# Reviewing a minibinder against a DUF4352 domain

## The starting design

The target was a DUF4352 domain-containing protein from an unclassified Frondihabitans, possibly a single domain of that protein.

Target sequence: MHVSDIQSVEGKGNGIGEISGPAIRFDVTVTNDGSTAVALDTAVVNVTSGAAKTPADELVSVRTGFPTSVAPGKSATAVYTFTLAKADRKDVGISFDYRAGTPVVAFTGNVPD

Starting binder, 76 residues: NNYEWEKKGEGFSEENLKLRIFLLLISLRRVIMKKAKSEEETKERFEKYLEKIKGIKDYLEIAEKIREFIREVKSQ

This is the structural model for those sequences.
Amino acid sequence: MHVSDIQSVEGKGNGIGEISGPAIRFDVTVTNDGSTAVALDTAVVNVTSGAAKTPADELVSVRTGFPTSVAPGKSATAVYTFTLAKADRKDVGISFDYRAGTPVVAFTGNVPD
Amino acid sequence: NNYEWEKKGEGFSEENLKLRIFLLLISLRRVIMKKAKSEEETKERFEKYLEKIKGIKDYLEIAEKIREFIREVKSQ
Repeated sequence: MHVSDIQSVEGKGNGIGEISGPAIRFDVTVTNDGSTAVALDTAVVNVTSGAAKTPADELVSVRTGFPTSVAPGKSATAVYTFTLAKADRKDVGISFDYRAGTPVVAFTGNVPD
Repeated sequence: NNYEWEKKGEGFSEENLKLRIFLLLISLRRVIMKKAKSEEETKERFEKYLEKIKGIKDYLEIAEKIREFIREVKSQ
């Protein structure tokens, strides 16, 4: 799993309970190097901020999403957007959780204002 | 102004599993919200799922259940 192209954007919230404001947008790419299809139908991506690991709200209305599965030797990329105040961009976590028996893959770092 | 991205392995410690469950619940609520017609319907459906995991003590079992709930909601 690979996270790339993290950008500071102005998020537009269109869904129920979504609030517009400062956001980050990034790509999540999954590559299947195995010999069997990898199910992504329950794949979960989240963003947290700071030592308290405060969850950021996703703008689901703009998510591109993953296919249901990824065939051997293939990759899939989904685009995610999470609202995140500029003051909360230190110690940011991005997590990917696709299968219960597999540890969560997580990245941490500071993100651009 | 530097940002560094490091892959962190997250094991099955109690603290990591608690965070995992919390994030899975947030994601379950998001998929319910996408299917529901109102915030009130979202809350009602989410609370019904929470009752199904009440009393389960094994954190990994809770995580497995929530993942199955997400699959169920997406199939509706």

The structures were computed, and the effects on binding, however reasonable they sound, are predictions that no one measured.

The binder's first strand paired with the target strand running from V104 to G109, and binder W5 sat among target I6, V92, I94, F107 and V111. Helix 1 crossed target V44, N46 and P55, with its R20 reaching the target loop from D97 to T102. Helix 3 met that loop too, along with target D41 and T42. All mutations below are in the binder, and each candidate was compared with the baseline, the best design up to that point.

## The helices and the target's D97 loop

The first candidate combined E4S and R20V, and its predicted affinity was far lower. R20 had formed a salt bridge with target D97 and hydrogen bonds to the backbone of target R99, A100 and T102, none of which a valine side chain can make. The complex could no longer be modelled reliably. Loop residue E4 had only grazed the target, so R20V was the likelier cause, though it was not isolated.

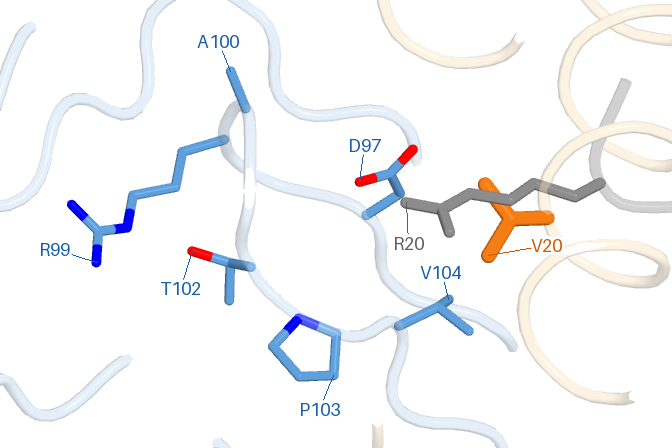
R20V near target D97, R99, A100 and T102, with the old side chain gray, the new one orange and target residues blue. The close-ups each come from a single predicted structure, whose polar contacts are dashed; the discussion ignores those that don't recur across predictions.

L19I, in helix 1, left predicted affinity essentially unchanged. Both isomers rested against target K53, a contact that seemed indifferent to where the side chain branched.

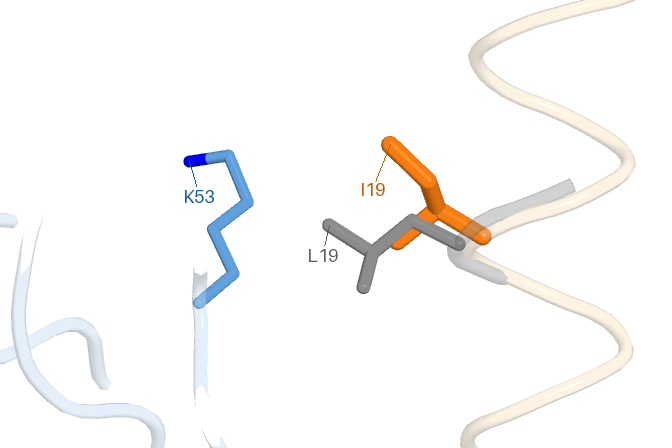
L19I beside target K53.

R30K made a poorer predicted binder. From helix 1, the arginine had hydrogen-bonded to target N46 and the backbone of target A56 while lying against target E58 and V60. Lysine keeps the charge but lacks the broad guanidinium group that can bridge several partners. That may have been the cost, although the mutant's placement was too uncertain to show it.

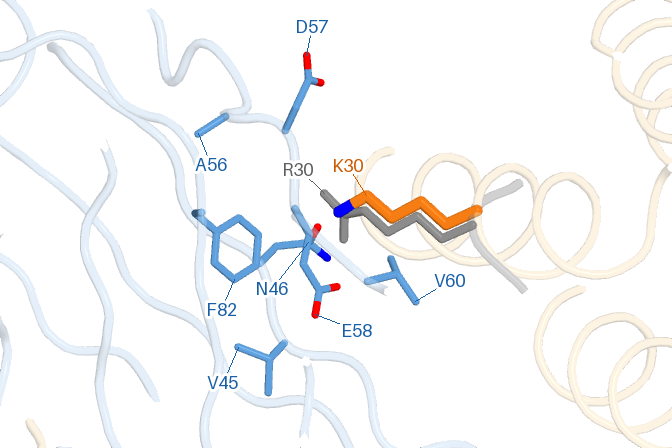
R30K among target N46, A56, E58 and V60.

R67F, in helix 3, was expected to enhance affinity greatly. The arginine had made a salt bridge with target D97 and hydrogen bonds to target T42, D97 and Y98. Phenylalanine gave these up, yet still packed against target T42 and D97 through R99, and also reached target A100. A ring probably filled this site without the cost of stripping water from a charge, while binder R20 remained to pair with target D97. R67F entered the baseline.

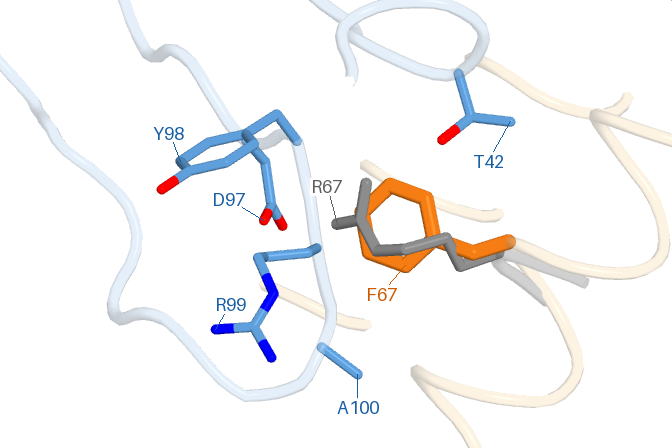
R67F against target T42, D97, Y98, R99 and A100.

## The paired strand and the face of helix 1

With E10L, predicted affinity was higher, and the mutation was kept. The glutamate had touched target P103 and V104. Leucine lay over target V104 and A106 and gained a backbone hydrogen bond with V104, extending the strand pairing. An uncharged, hydrophobic side chain plausibly suited this nonpolar patch.

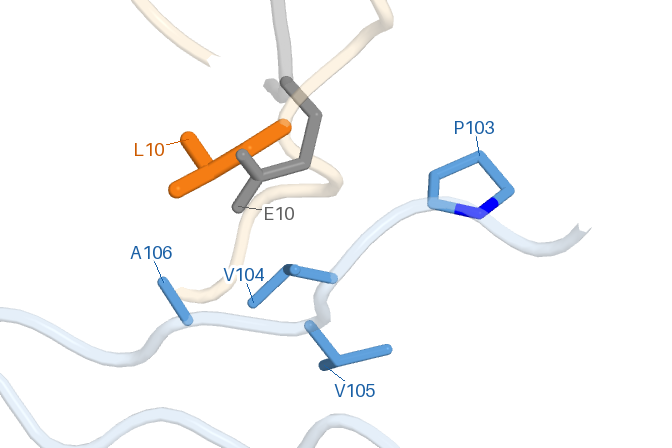
E10L alongside target P103, V104, V105 and A106.

F22K made no real difference to predicted affinity. Lysine leaned on target P55 as the phenylalanine had, suggesting that this helix 1 position did not need a ring.

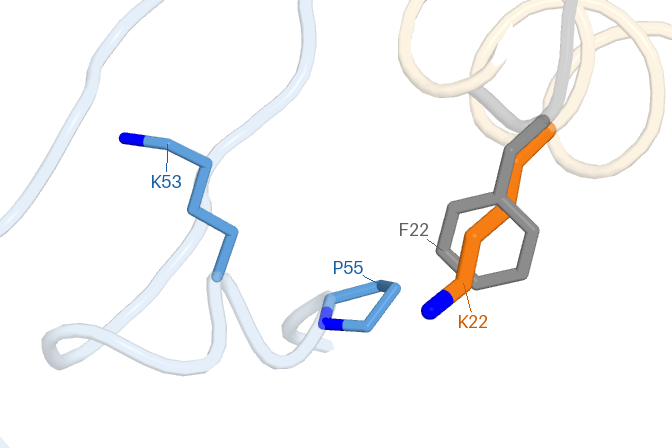
F22K next to target K53 and P55.

Together, E6D and L23Q were expected to reduce affinity. Position 6 kept its backbone pairing with target T108. In helix 1, glutamine added a hydrogen bond to target N46 but lost the leucine's contact with target T48. Trading nonpolar packing for a polar group may have hurt, but so might aspartate, which is a weak strand former.

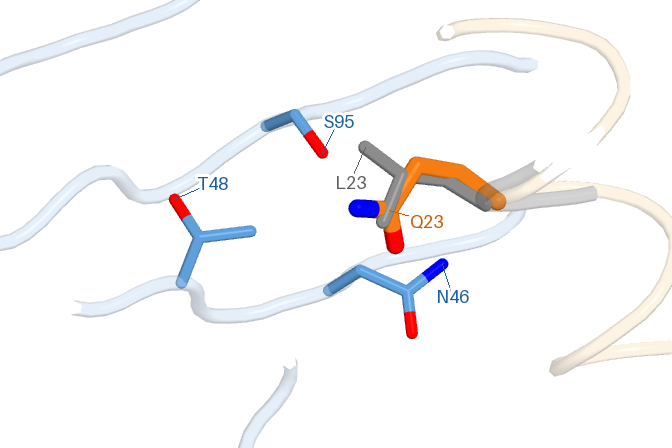
L23Q near target N46, T48 and S95.

R20M, on its own, gave a much poorer predicted binder, with no dependable model of the complex. Methionine is long and flexible, but it cannot replace arginine's salt bridge to target D97 or its hydrogen bonds to the loop backbone. Along with the valine candidate, this pointed to the polar head of R20 as an anchor.

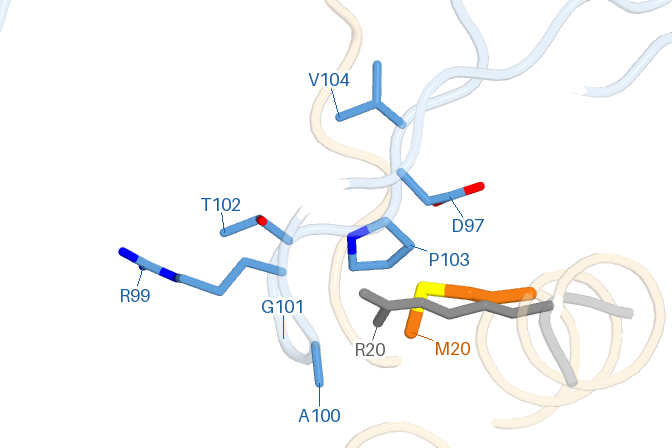
R20M facing the target segment from D97 to V104.

## The rim and the target's sheet

Predicted affinity held steady with E39D. In helix 2, the glutamate had only brushed target G17 and the aspartate only brushed target I16, so little was at stake.

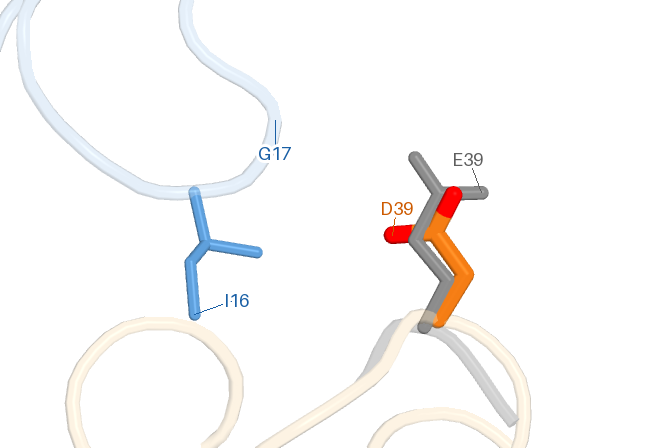
E39D near target I16 and G17.

A candidate carrying K8F, L19I, S27Y and K74V had lower predicted affinity. F8 added packing on target A106 and T108, and I19 stayed on target K53. In helix 1, Y27 exchanged the serine's hydrogen bond to target N46 for one to target R63, while in helix 3, V74 lost the lysine's bond to the backbone of target D41. Either lost bond could have mattered, and the effects could not be separated.

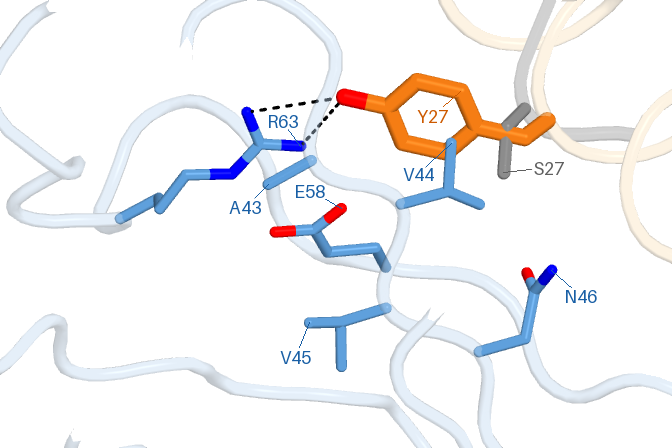
S27Y among target V44, N46, E58 and R63.

The combination of E4D, F22Q, K37A and R71I was neither a better nor a poorer predicted binder. Positions 4 and 37 remained marginal, and Q22 retained only a faint contact with target P55. In helix 3, I71 gave up the arginine's salt bridge with target D41 but packed against target D41 and T42. The bridge therefore looked dispensable, unless the other mutations offset its loss.

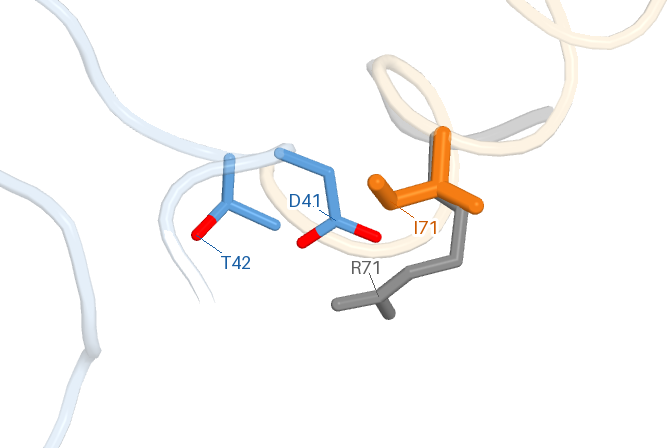
R71I beside target D41 and T42.

G9L with L60M was expected to enhance affinity, and both joined the baseline. Glycine had scarcely met target V104, whereas leucine packed against target V105. In helix 3, methionine kept the contact with target A100. Replacing a flexible glycine may have both steadied the strand and covered more nonpolar surface, but neither mutation was tested alone.

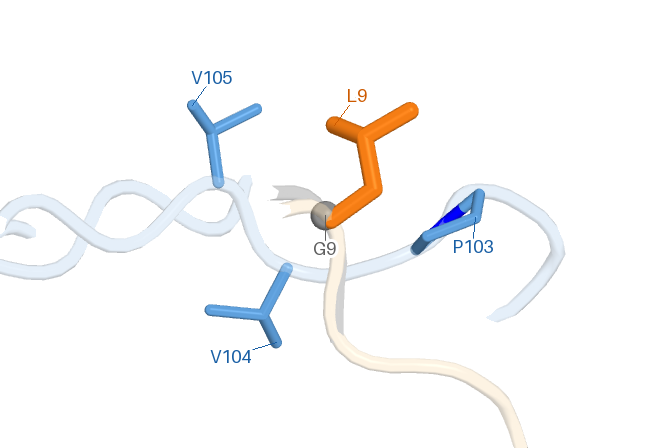
G9L alongside target P103, V104 and V105.

## The strand edge and its flanking helices

E6S had no appreciable effect on predicted affinity. This residue bonded to target T108 through its backbone, which serine did equally well.

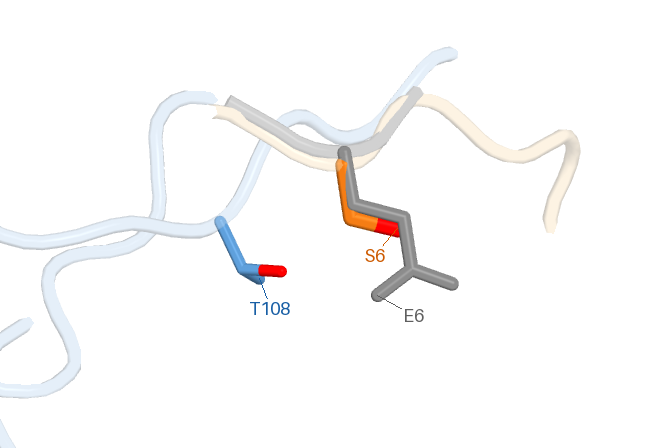
E6S opposite target T108.

For R71T, predicted affinity was lower. Threonine lost the salt bridge with target D41 and hardly reached target T42. Since isoleucine had been tolerated in combination, the likelier problem was too little side chain to cover this patch, rather than the missing charge alone.

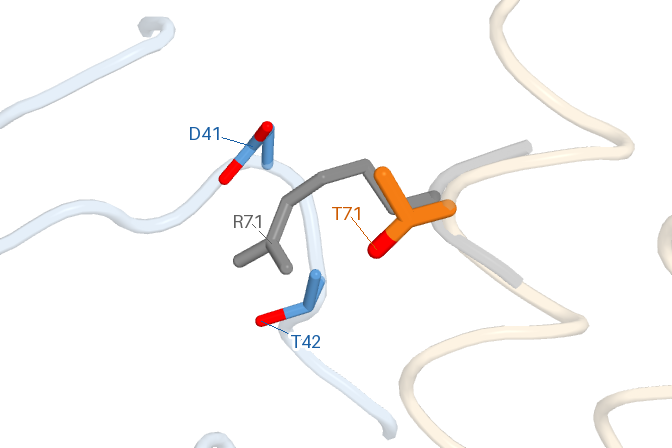
R71T near target D41 and T42.

L10Y was about as good a predicted binder as the baseline. Tyrosine preserved the backbone bond with target V104 and the packing on target V104 and A106, so an aromatic ring apparently served as well as leucine.

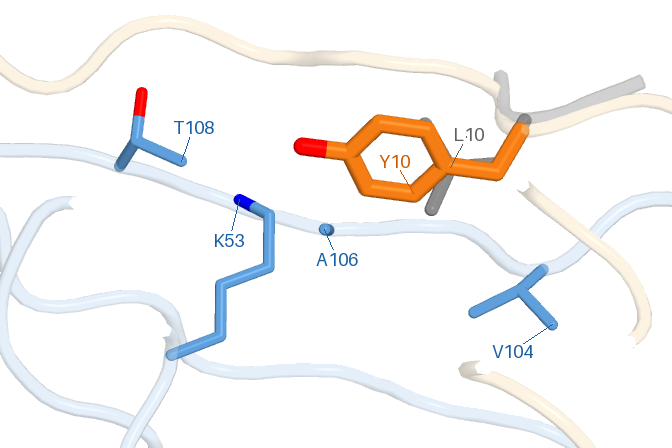
L10Y near target K53, V104, A106 and T108.

E6I paired with F22R also left predicted affinity level. I6 maintained the backbone pairing with target T108. R22 stayed against target P55 and added a hydrogen bond to the backbone of target K53, with no evident net benefit.

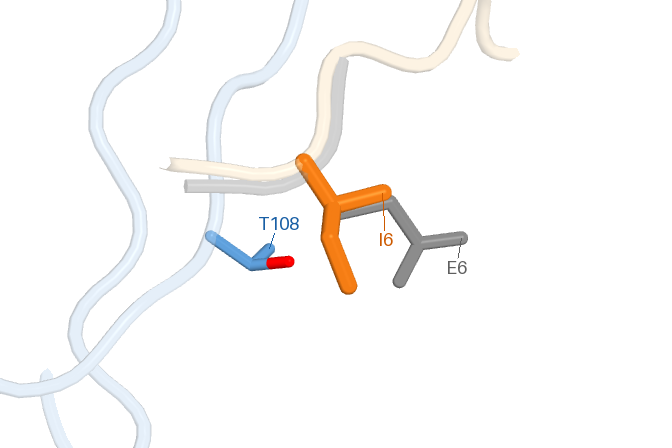
E6I opposite target T108.

L24H, in helix 1, was expected to reduce affinity sharply. Leucine had made only glancing contact with target V44 and D97. Histidine hydrogen-bonded to target D97 and the backbone of target G101, and pressed against target A100 and P103. These added contacts did not explain the loss. One possibility is that a polar ring fitted badly beside the loop that binder R20 already engaged.

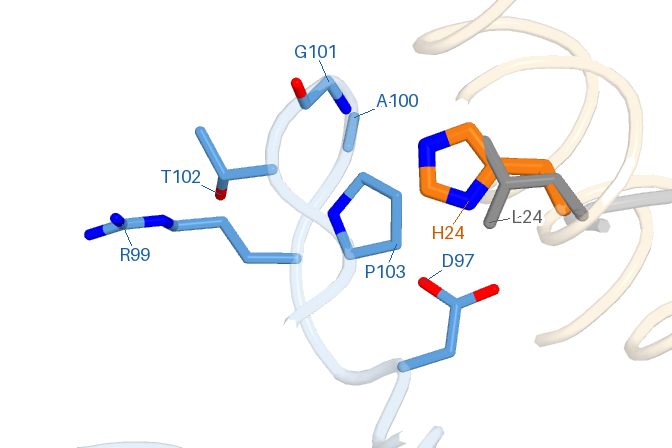
L24H by target D97, A100, G101 and P103, with the old binder superimposed on the new pose.

With L23F, predicted affinity stayed where it was. The ring kept the packing on target N46 and T48 and extended to target P55, although the backbone hydrogen bond to target N46 disappeared. The position seemed to accept a larger hydrophobic residue without rewarding it.

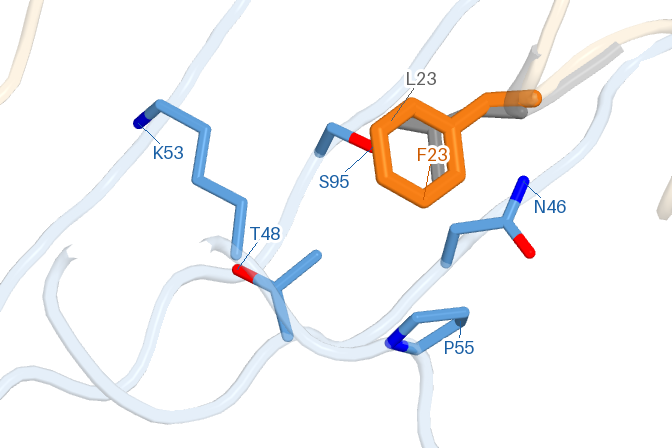
L23F among target N46, T48, K53 and P55.

E4R, K8E, L19F and K34Q together made a better predicted binder and were carried forward. R4 had no lasting contact with the target, E8 kept the backbone pairing with target A106, and Q34 lay on target V60 as the lysine had. F19 reached target T48 as well as K53. That extra packing or the redistributed charges could have helped, but no mutation could be credited individually.

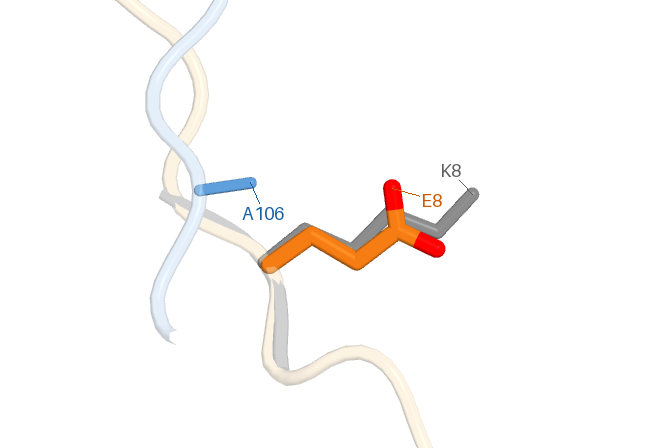
K8E opposite target A106.

## What the target wants

That last candidate was the best overall, carrying E4R, K8E, G9L, E10L, L19F, K34Q, L60M and R67F. Its predicted affinity was far higher than the starting design's, and its interface was modelled with confidence.

Final binder: NNYRWEKELLGFSEENLKFRIFLLLISLRRVIMQKAKSEEETKERFEKYLEKIKGIKDYMEIAEKIFEFIREVKSQ

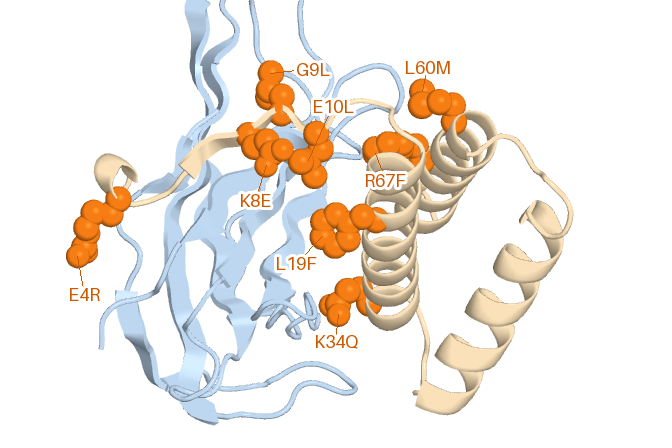
The final complex, with the target pale blue, the binder pale orange and side chains that differ from the start as orange spheres.

The predictions favored contrasting chemistry around the target's D97 loop: arginine at binder position 20 for the acid and the loop backbone, and phenylalanine at 67 for packing. Along the target strand from V104 to T108, they favored backbone pairing through binder positions 6, 8 and 10, with leucine or tyrosine at 10 and probably leucine at 9. Binder W5 occupied its hydrophobic site in both the starting and final models, but was never varied.

Elsewhere, the models preferred arginine at binder position 30 near target N46, a hydrophobic residue at 23, and enough bulk at 71 to cover target T42. Binder positions 6, 22 and 39 tolerated change. The predictions argued against removing R20, placing histidine at 24, lysine at 30 or threonine at 71 and, less certainly, against glutamine at 23 or the combination that included tyrosine at 27 and valine at 74. Extra hydrogen bonds alone were no guide to higher predicted affinity.